Biochemist: The target is a bacterial MaoC family dehydratase: MKATRIKVFSDEDIRKFAEVSGDTNAIHLDDEYAAKSRFGKRIVHGMLTASVVSAILGIDFPGLGTVYLSQSLQFKAPVFIGDQITAQVELIKYREERRIATFRTTCTNQDGVLVLDGEAVVLVPEG

The starting minibinder is: SREEMMRQLRAINADFERKKAGLWKEFRAAGRTNKALHILYEKVAVARAEFGRQDAEVLKKYQ

Predicted complex (target, then binder):
Amino acid sequence: MKATRIKVFSDEDIRKFAEVSGDTNAIHLDDEYAAKSRFGKRIVHGMLTASVVSAILGIDFPGLGTVYLSQSLQFKAPVFIGDQITAQVELIKYREERRIATFRTTCTNQDGVLVLDGEAVVLVPEG
Amino acid sequence: SREEMMRQLRAINADFERKKAGLWKEFRAAGRTNKALHILYEKVAVARAEFGRQDAEVLKKYQ
């Protein structure tokens, strides 16, 4: 069993993220612009998709007290509004003397397509 | 109602957090080792999945 969360991104989610982050790129917000793009329709911000990984690490495991040290990200495929995204973190190693854990972090869509892959390094709380 | 749904989801989350707190106590008692953290991870992932199924039932009930 791996730690996971499922998220379906809405138009409202994208607009909120654009407002908070300042990333108002038309590829995320403008249907006409996106229709002419290589993607054919609006796409979810790659960073918004990745944020679900942060929710697992910050809330589920290791949870409260976790300090995010680094995150690598490769955006493998576009995410569209309405896609069901499964975010997953897998514990790879833990250096107990420094309380540093390394996780593989992935997101897959409803068709099993890998949309995001990367690695998180965190400081684990003493508990 | 939406309010009742949210109350039920919050209650499920509180149960998950209580379960997780107990698992963290086991981790500390085991010496906070690499092996103990892997065990904690697996147990928390199982617990998350169980409470996630409860969340899904609540969401279905109030659609």

Structural biologist: All structures and the effects of each substitution are inferred from computational predictions, not measured.

Biochemist: What does Y41F do, in the binder's second helix?

Structural biologist: Predicted binding is weaker than for the starting design. Y41 packs against target A3, F61, L91 and F103 and hydrogen-bonds to the backbone of target A3 and V89. Phenylalanine keeps those packing partners and reaches others, but has no hydroxyl to make the bonds. That probably explains the loss, although binder L37 and A45 also shed contacts. Tyrosine stays.

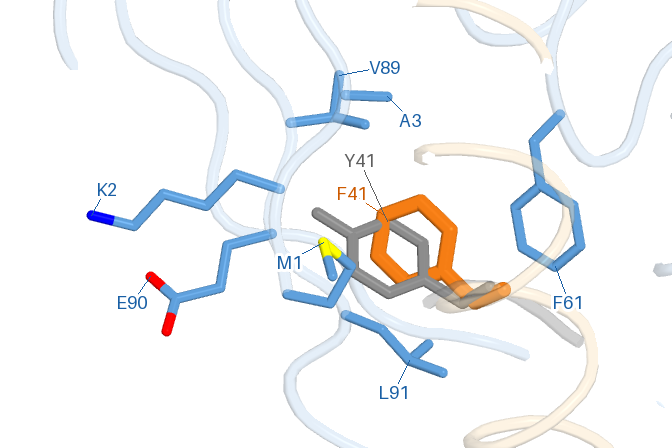
Y41F beside target M1, K2, A3, F61, V89, E90 and L91, with the old side chain gray, the new one orange and target residues blue. Throughout, dashed lines are the polar contacts of just the one model drawn; only those that persist from model to model count as bonds in the text.

Biochemist: And Y41H, at the same position?

Structural biologist: It ranks far lower, and the binder can no longer be placed reliably on the target. Histidine is shorter and more polar than tyrosine, so it may neither reach the target backbone nor suit the hydrophobic surroundings.

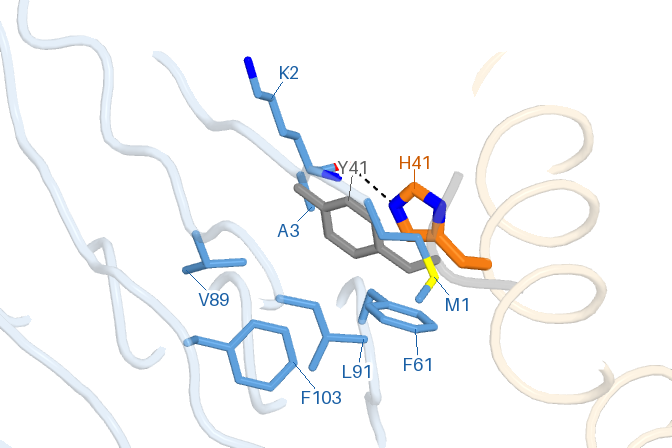
Y41H with target M1, K2, A3, F61, V89, L91 and F103.

Biochemist: How does F16K fare, in the first helix?

Structural biologist: It is predicted to be severely damaging. F16 rests against target D60, so lysine might seem to offer a salt bridge, yet no dependable binding arrangement emerges. The ring may help support the binder's own helices, but that is conjecture.

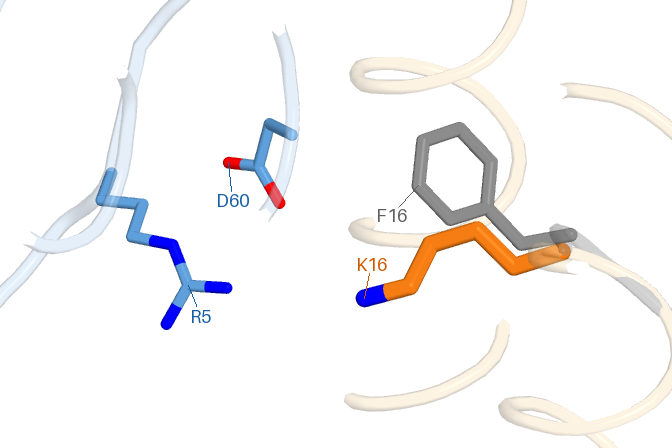
F16K laid onto the earlier design's pose, near target R5 and D60.

Biochemist: What about L40F, in the second helix?

Structural biologist: That variant is far inferior by the score. L40 lies against target F61, and with phenylalanine the binder's placement becomes uncertain. The larger, stiffer side chain may be hard to accommodate there. The starting design remains the running best.

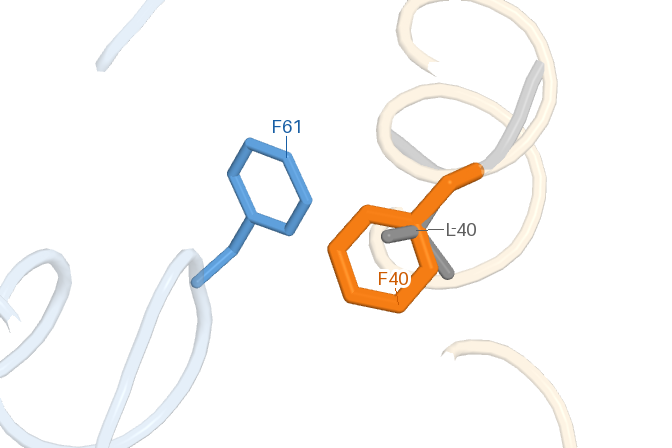
L40F superimposed on the earlier design's pose, beside target F61.

Biochemist: What comes of L37I, near the start of that helix?

Structural biologist: Predicted affinity is higher, making this the running best. Leucine touches target F61, L91, Y94 and V124, and isoleucine keeps all but L91. Meanwhile, binder N34 gains a hydrogen bond to the backbone of target Y94. The different branching may let this end of the helix settle more favorably while keeping the contact hydrophobic.

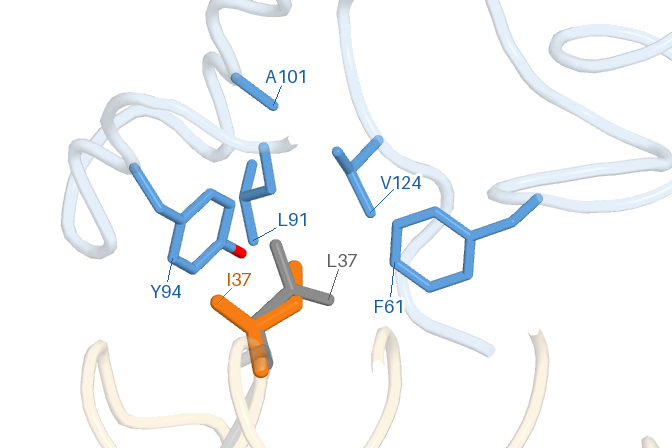
L37I among target F61, L91, Y94, A101 and V124.

Biochemist: With I37 in place, what does T33Y do in the binder's loop?

Structural biologist: It ranks far below the running best. T33 only grazes target Y94 and E96, and the tyrosine variant has no trustworthy docked structure. A bulky ring might disturb the loop or its approach to the target, but the contacts don't establish a cause.

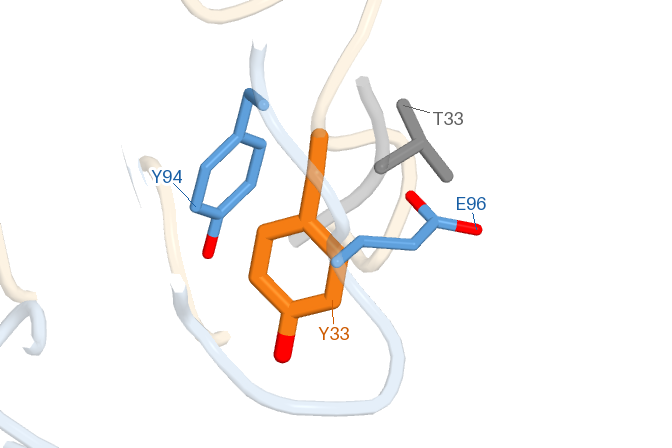
T33Y next to target Y94 and E96.

Biochemist: And R48L, farther along the second helix?

Structural biologist: This step is predicted to be advantageous, and L48 is carried forward with I37. R48 forms a salt bridge with target D60 but also sits close to the positive charge of target R5. Leucine still packs against D60 and adds target A3, while binder F16 loses its contact with D60. Relief of charge repulsion and the added nonpolar contact plausibly outweigh the lost salt bridge.

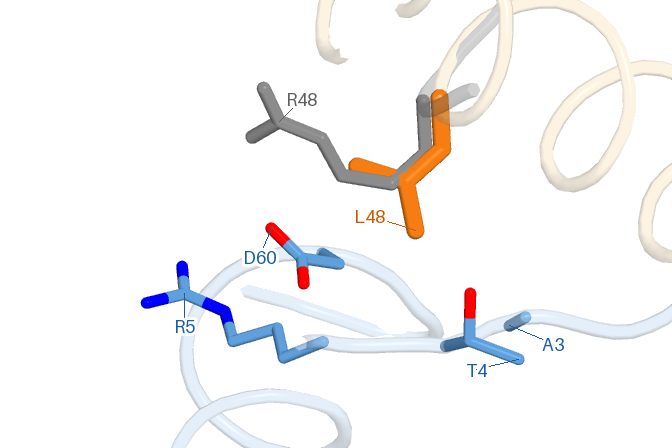
R48L with target A3, T4, R5 and D60.

Biochemist: How does L40F behave on this background?

Structural biologist: Predicted binding is weaker, so L40 stays. This time the complex is interpretable: phenylalanine meets target F61 as leucine does, but binder W24 loses target V124 and binder R28 stops packing against target G127. The extra bulk appears to gain no new partner while easing the first helix away from the target's C-terminal stretch.

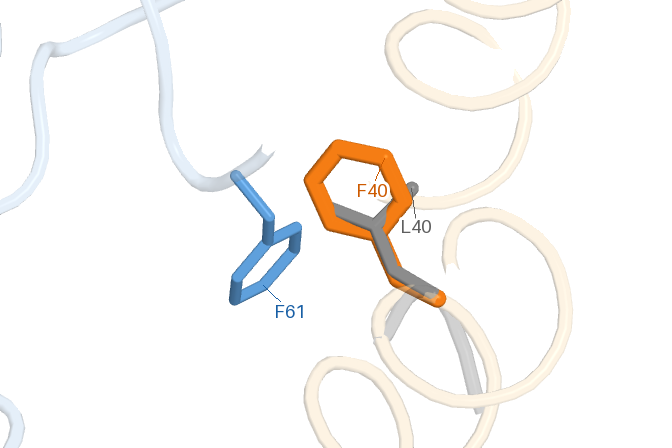
L40F beside target F61.

Biochemist: What happens with A45L, in the second helix?

Structural biologist: Predicted affinity is much lower. Either residue contacts target M1, K2 and A3, but with leucine, binder I37 loses target F61 and binder Y41 loses packing against target A3 and V89. I infer that alanine lets the helix lie close, whereas leucine acts as a wedge that loosens neighboring contacts.

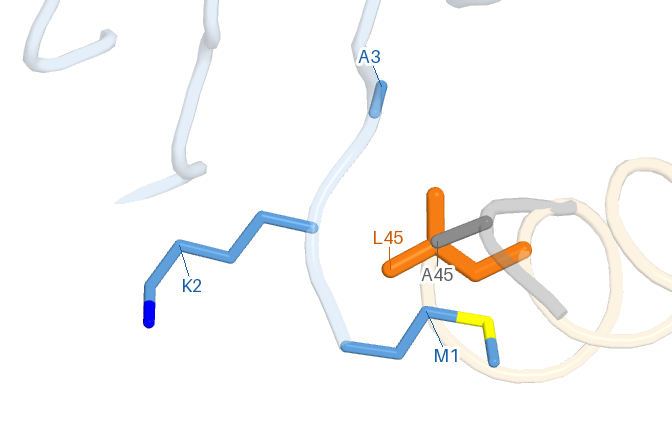
A45L against target M1, K2 and A3.

Biochemist: What about I37F/F51K, both in the second helix?

Structural biologist: The pair is superior by the score and joins L48 in the running best. F37 keeps target F61, Y94 and V124 and adds L91 and A101, although binder W24 loses target P125 and binder N34 loses its bond to target Y94. Binder position 51 has no consistent target contact with either residue. Fuller coverage of the hydrophobic patch by the ring is an appealing explanation, but the substitutions come together, so neither can take the credit alone.

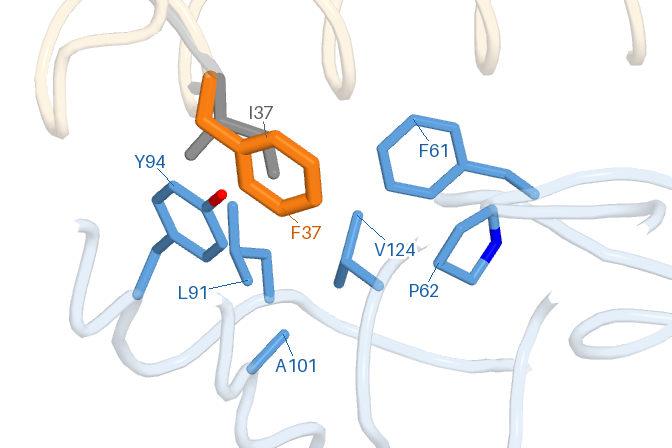
I37F among target F61, P62, L91, Y94, A101 and V124.

Biochemist: Back in the loop, what does T33S do?

Structural biologist: It is predicted to be tolerated, with no clear advantage, so T33 stays. Serine, like threonine, only brushes target Y94 and E96, suggesting that threonine's methyl group matters little. Binder N34 regains its bond to the backbone of target Y94, so that bond does not guarantee a higher rank.

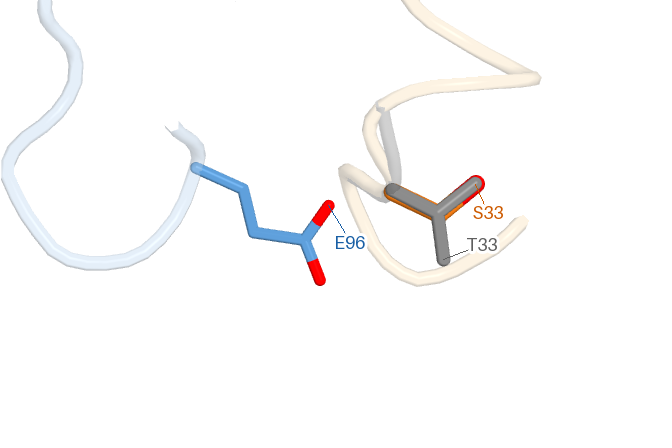
T33S near target E96.

Biochemist: And R32K, next door?

Structural biologist: Predicted binding is essentially unchanged, and R32 is retained. Both residues hydrogen-bond to the backbone of target E126, so arginine's particular head group seems unnecessary. Binder W24 also picks up target F61, without evident benefit.

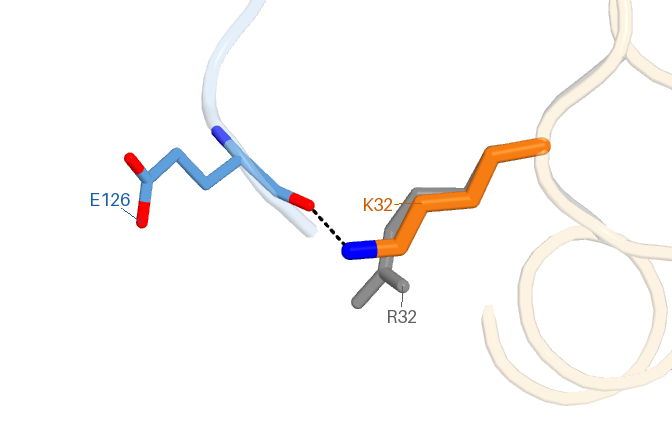
R32K beside target E126.

Biochemist: How does T33R compare?

Structural biologist: It ranks about level with the running best and is not carried forward. Arginine packs against target E96, binder W24 gains target F61, and binder N34 bonds to the backbone of target Y94. Since a long, flexible residue fits here, tyrosine's earlier result may reflect its rigid ring, or the different background, more than size alone.

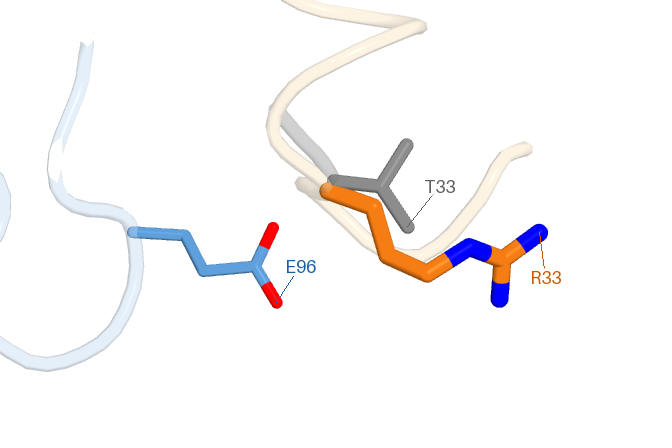
T33R with target E96.

Biochemist: What is the effect of Y41Q/A45L, in the second helix?

Structural biologist: Predicted binding is far weaker. Glutamine keeps contact with target F61 and L91 but loses packing against V89, E90 and F103, along with tyrosine's hydrogen bonds to the target backbone. L45 still meets target M1, K2 and A3, while binder A49 loses M1. A45L alone is predicted to be very damaging on an earlier background, so glutamine's share of this loss is unclear.

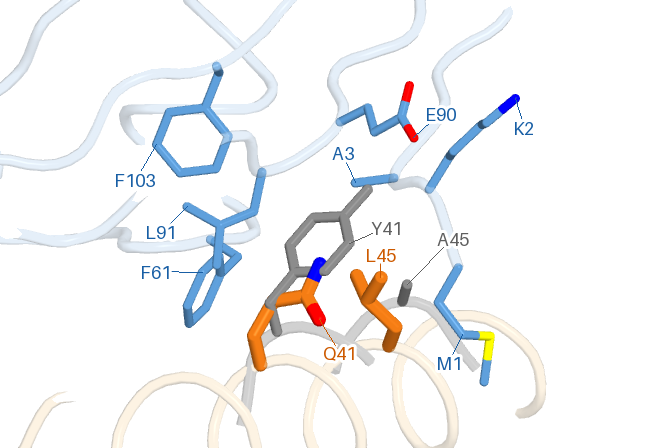
Y41Q/A45L with target M1, K2, A3, F61, E90, L91 and F103.

Biochemist: And W24Q/R28E, in the first helix?

Structural biologist: This pair is inferior by the score. W24 lies against target P62, V124 and G127, whereas glutamine scarcely reaches P62. R28 packs against target G127 and bonds to its backbone, while glutamate only skims E126 and G127. Binder R32 gains contacts with target P125 and E126 but comes near the like charge of target R99. Losing the broad ring and bringing a negative charge toward target E126 could both contribute, and this step cannot separate them.

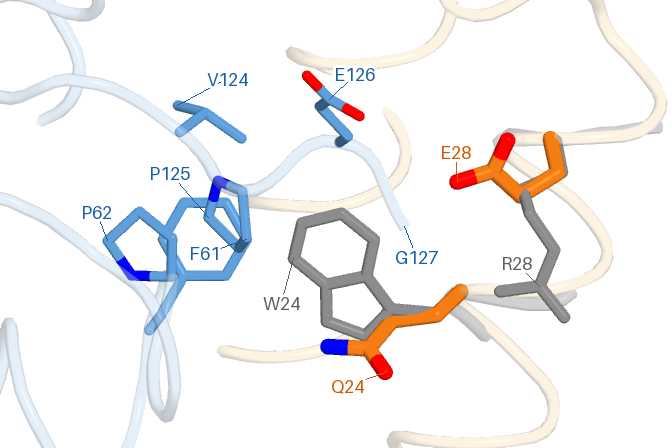
W24Q/R28E alongside target F61, P62, V124, P125, E126 and G127.

Biochemist: What does V46E do, in the second helix?

Structural biologist: Predicted affinity is about the same, and the running best keeps valine. V46 rests against target M1, which glutamate hardly contacts. That interaction seems dispensable, perhaps because it lies at the rim, where a charged group can face water.

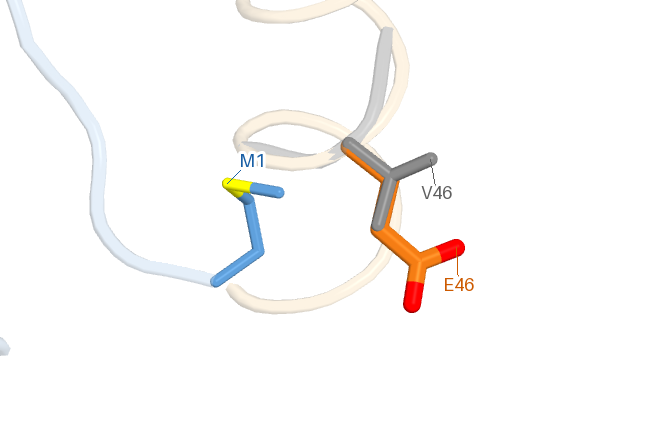
V46E near target M1.

Biochemist: And A45G, just before it?

Structural biologist: It ranks lower, so alanine stays. Glycine gives up target K2 and A3 and retains only a glancing contact with M1. Binder Y41 also loses its bond to the backbone of target A3, though binder E42 gains one to the backbone of target M1. Taken with A45L, this suggests a space suited to a methyl group. Glycine may also make the helix less stable.

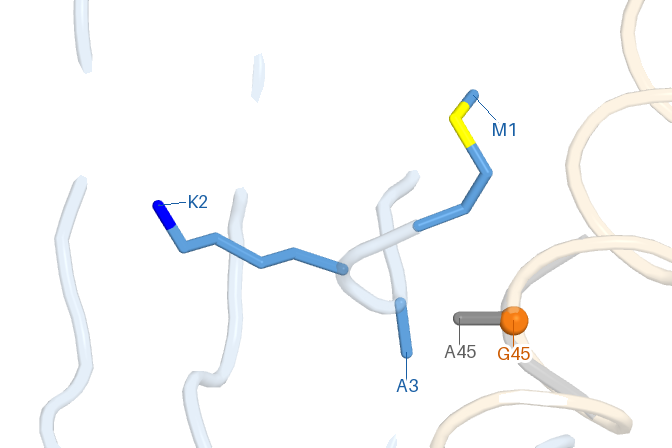
A45G beside target M1, K2 and A3.

Biochemist: Which design ranks highest overall?

Structural biologist: The one carrying L37F/R48L/F51K relative to the start. It ranks far above the starting design, and its interface is predicted with confidence. Its sequence is: SREEMMRQLRAINADFERKKAGLWKEFRAAGRTNKAFHILYEKVAVALAEKGRQDAEVLKKYQ

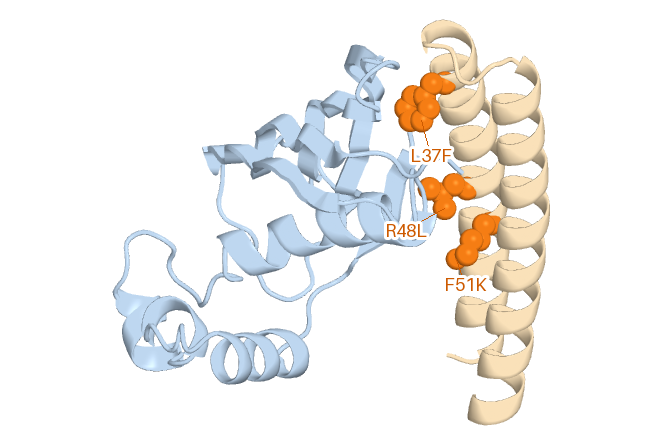
The whole final complex, with the target pale blue, the binder pale orange and the side chains changed by L37F/R48L/F51K as orange spheres.

Biochemist: So what does this target want from a binder?

Structural biologist: The predictions favor a closely fitting hydrophobic face on the second helix, centered on target F61 and L91. At binder position 41 they favor tyrosine, whose ring packs while its hydroxyl bonds to the target backbone. Position 37 suits a hydrophobic residue: isoleucine ranks above leucine, and phenylalanine higher still when accompanied by K51. Leucine is preferred at 40 and alanine at 45. At 48, leucine outranks arginine, whose salt bridge comes with a nearby like charge.

Along the target's C-terminal stretch, the predictions favor keeping binder W24 and R28, assessed only as a pair, with either arginine or lysine at 32. Binder K20 and N34 add hydrogen bonds, and H38, V44 and A49 add packing, though no substitution probes them. There is latitude for serine or arginine at 33 and glutamate at 46.

The binder changes they disfavor are replacing Y41, putting phenylalanine at 40, tyrosine at 33 or lysine at 16, and exchanging the small methyl group of A45 for either leucine's bulk or glycine's gap.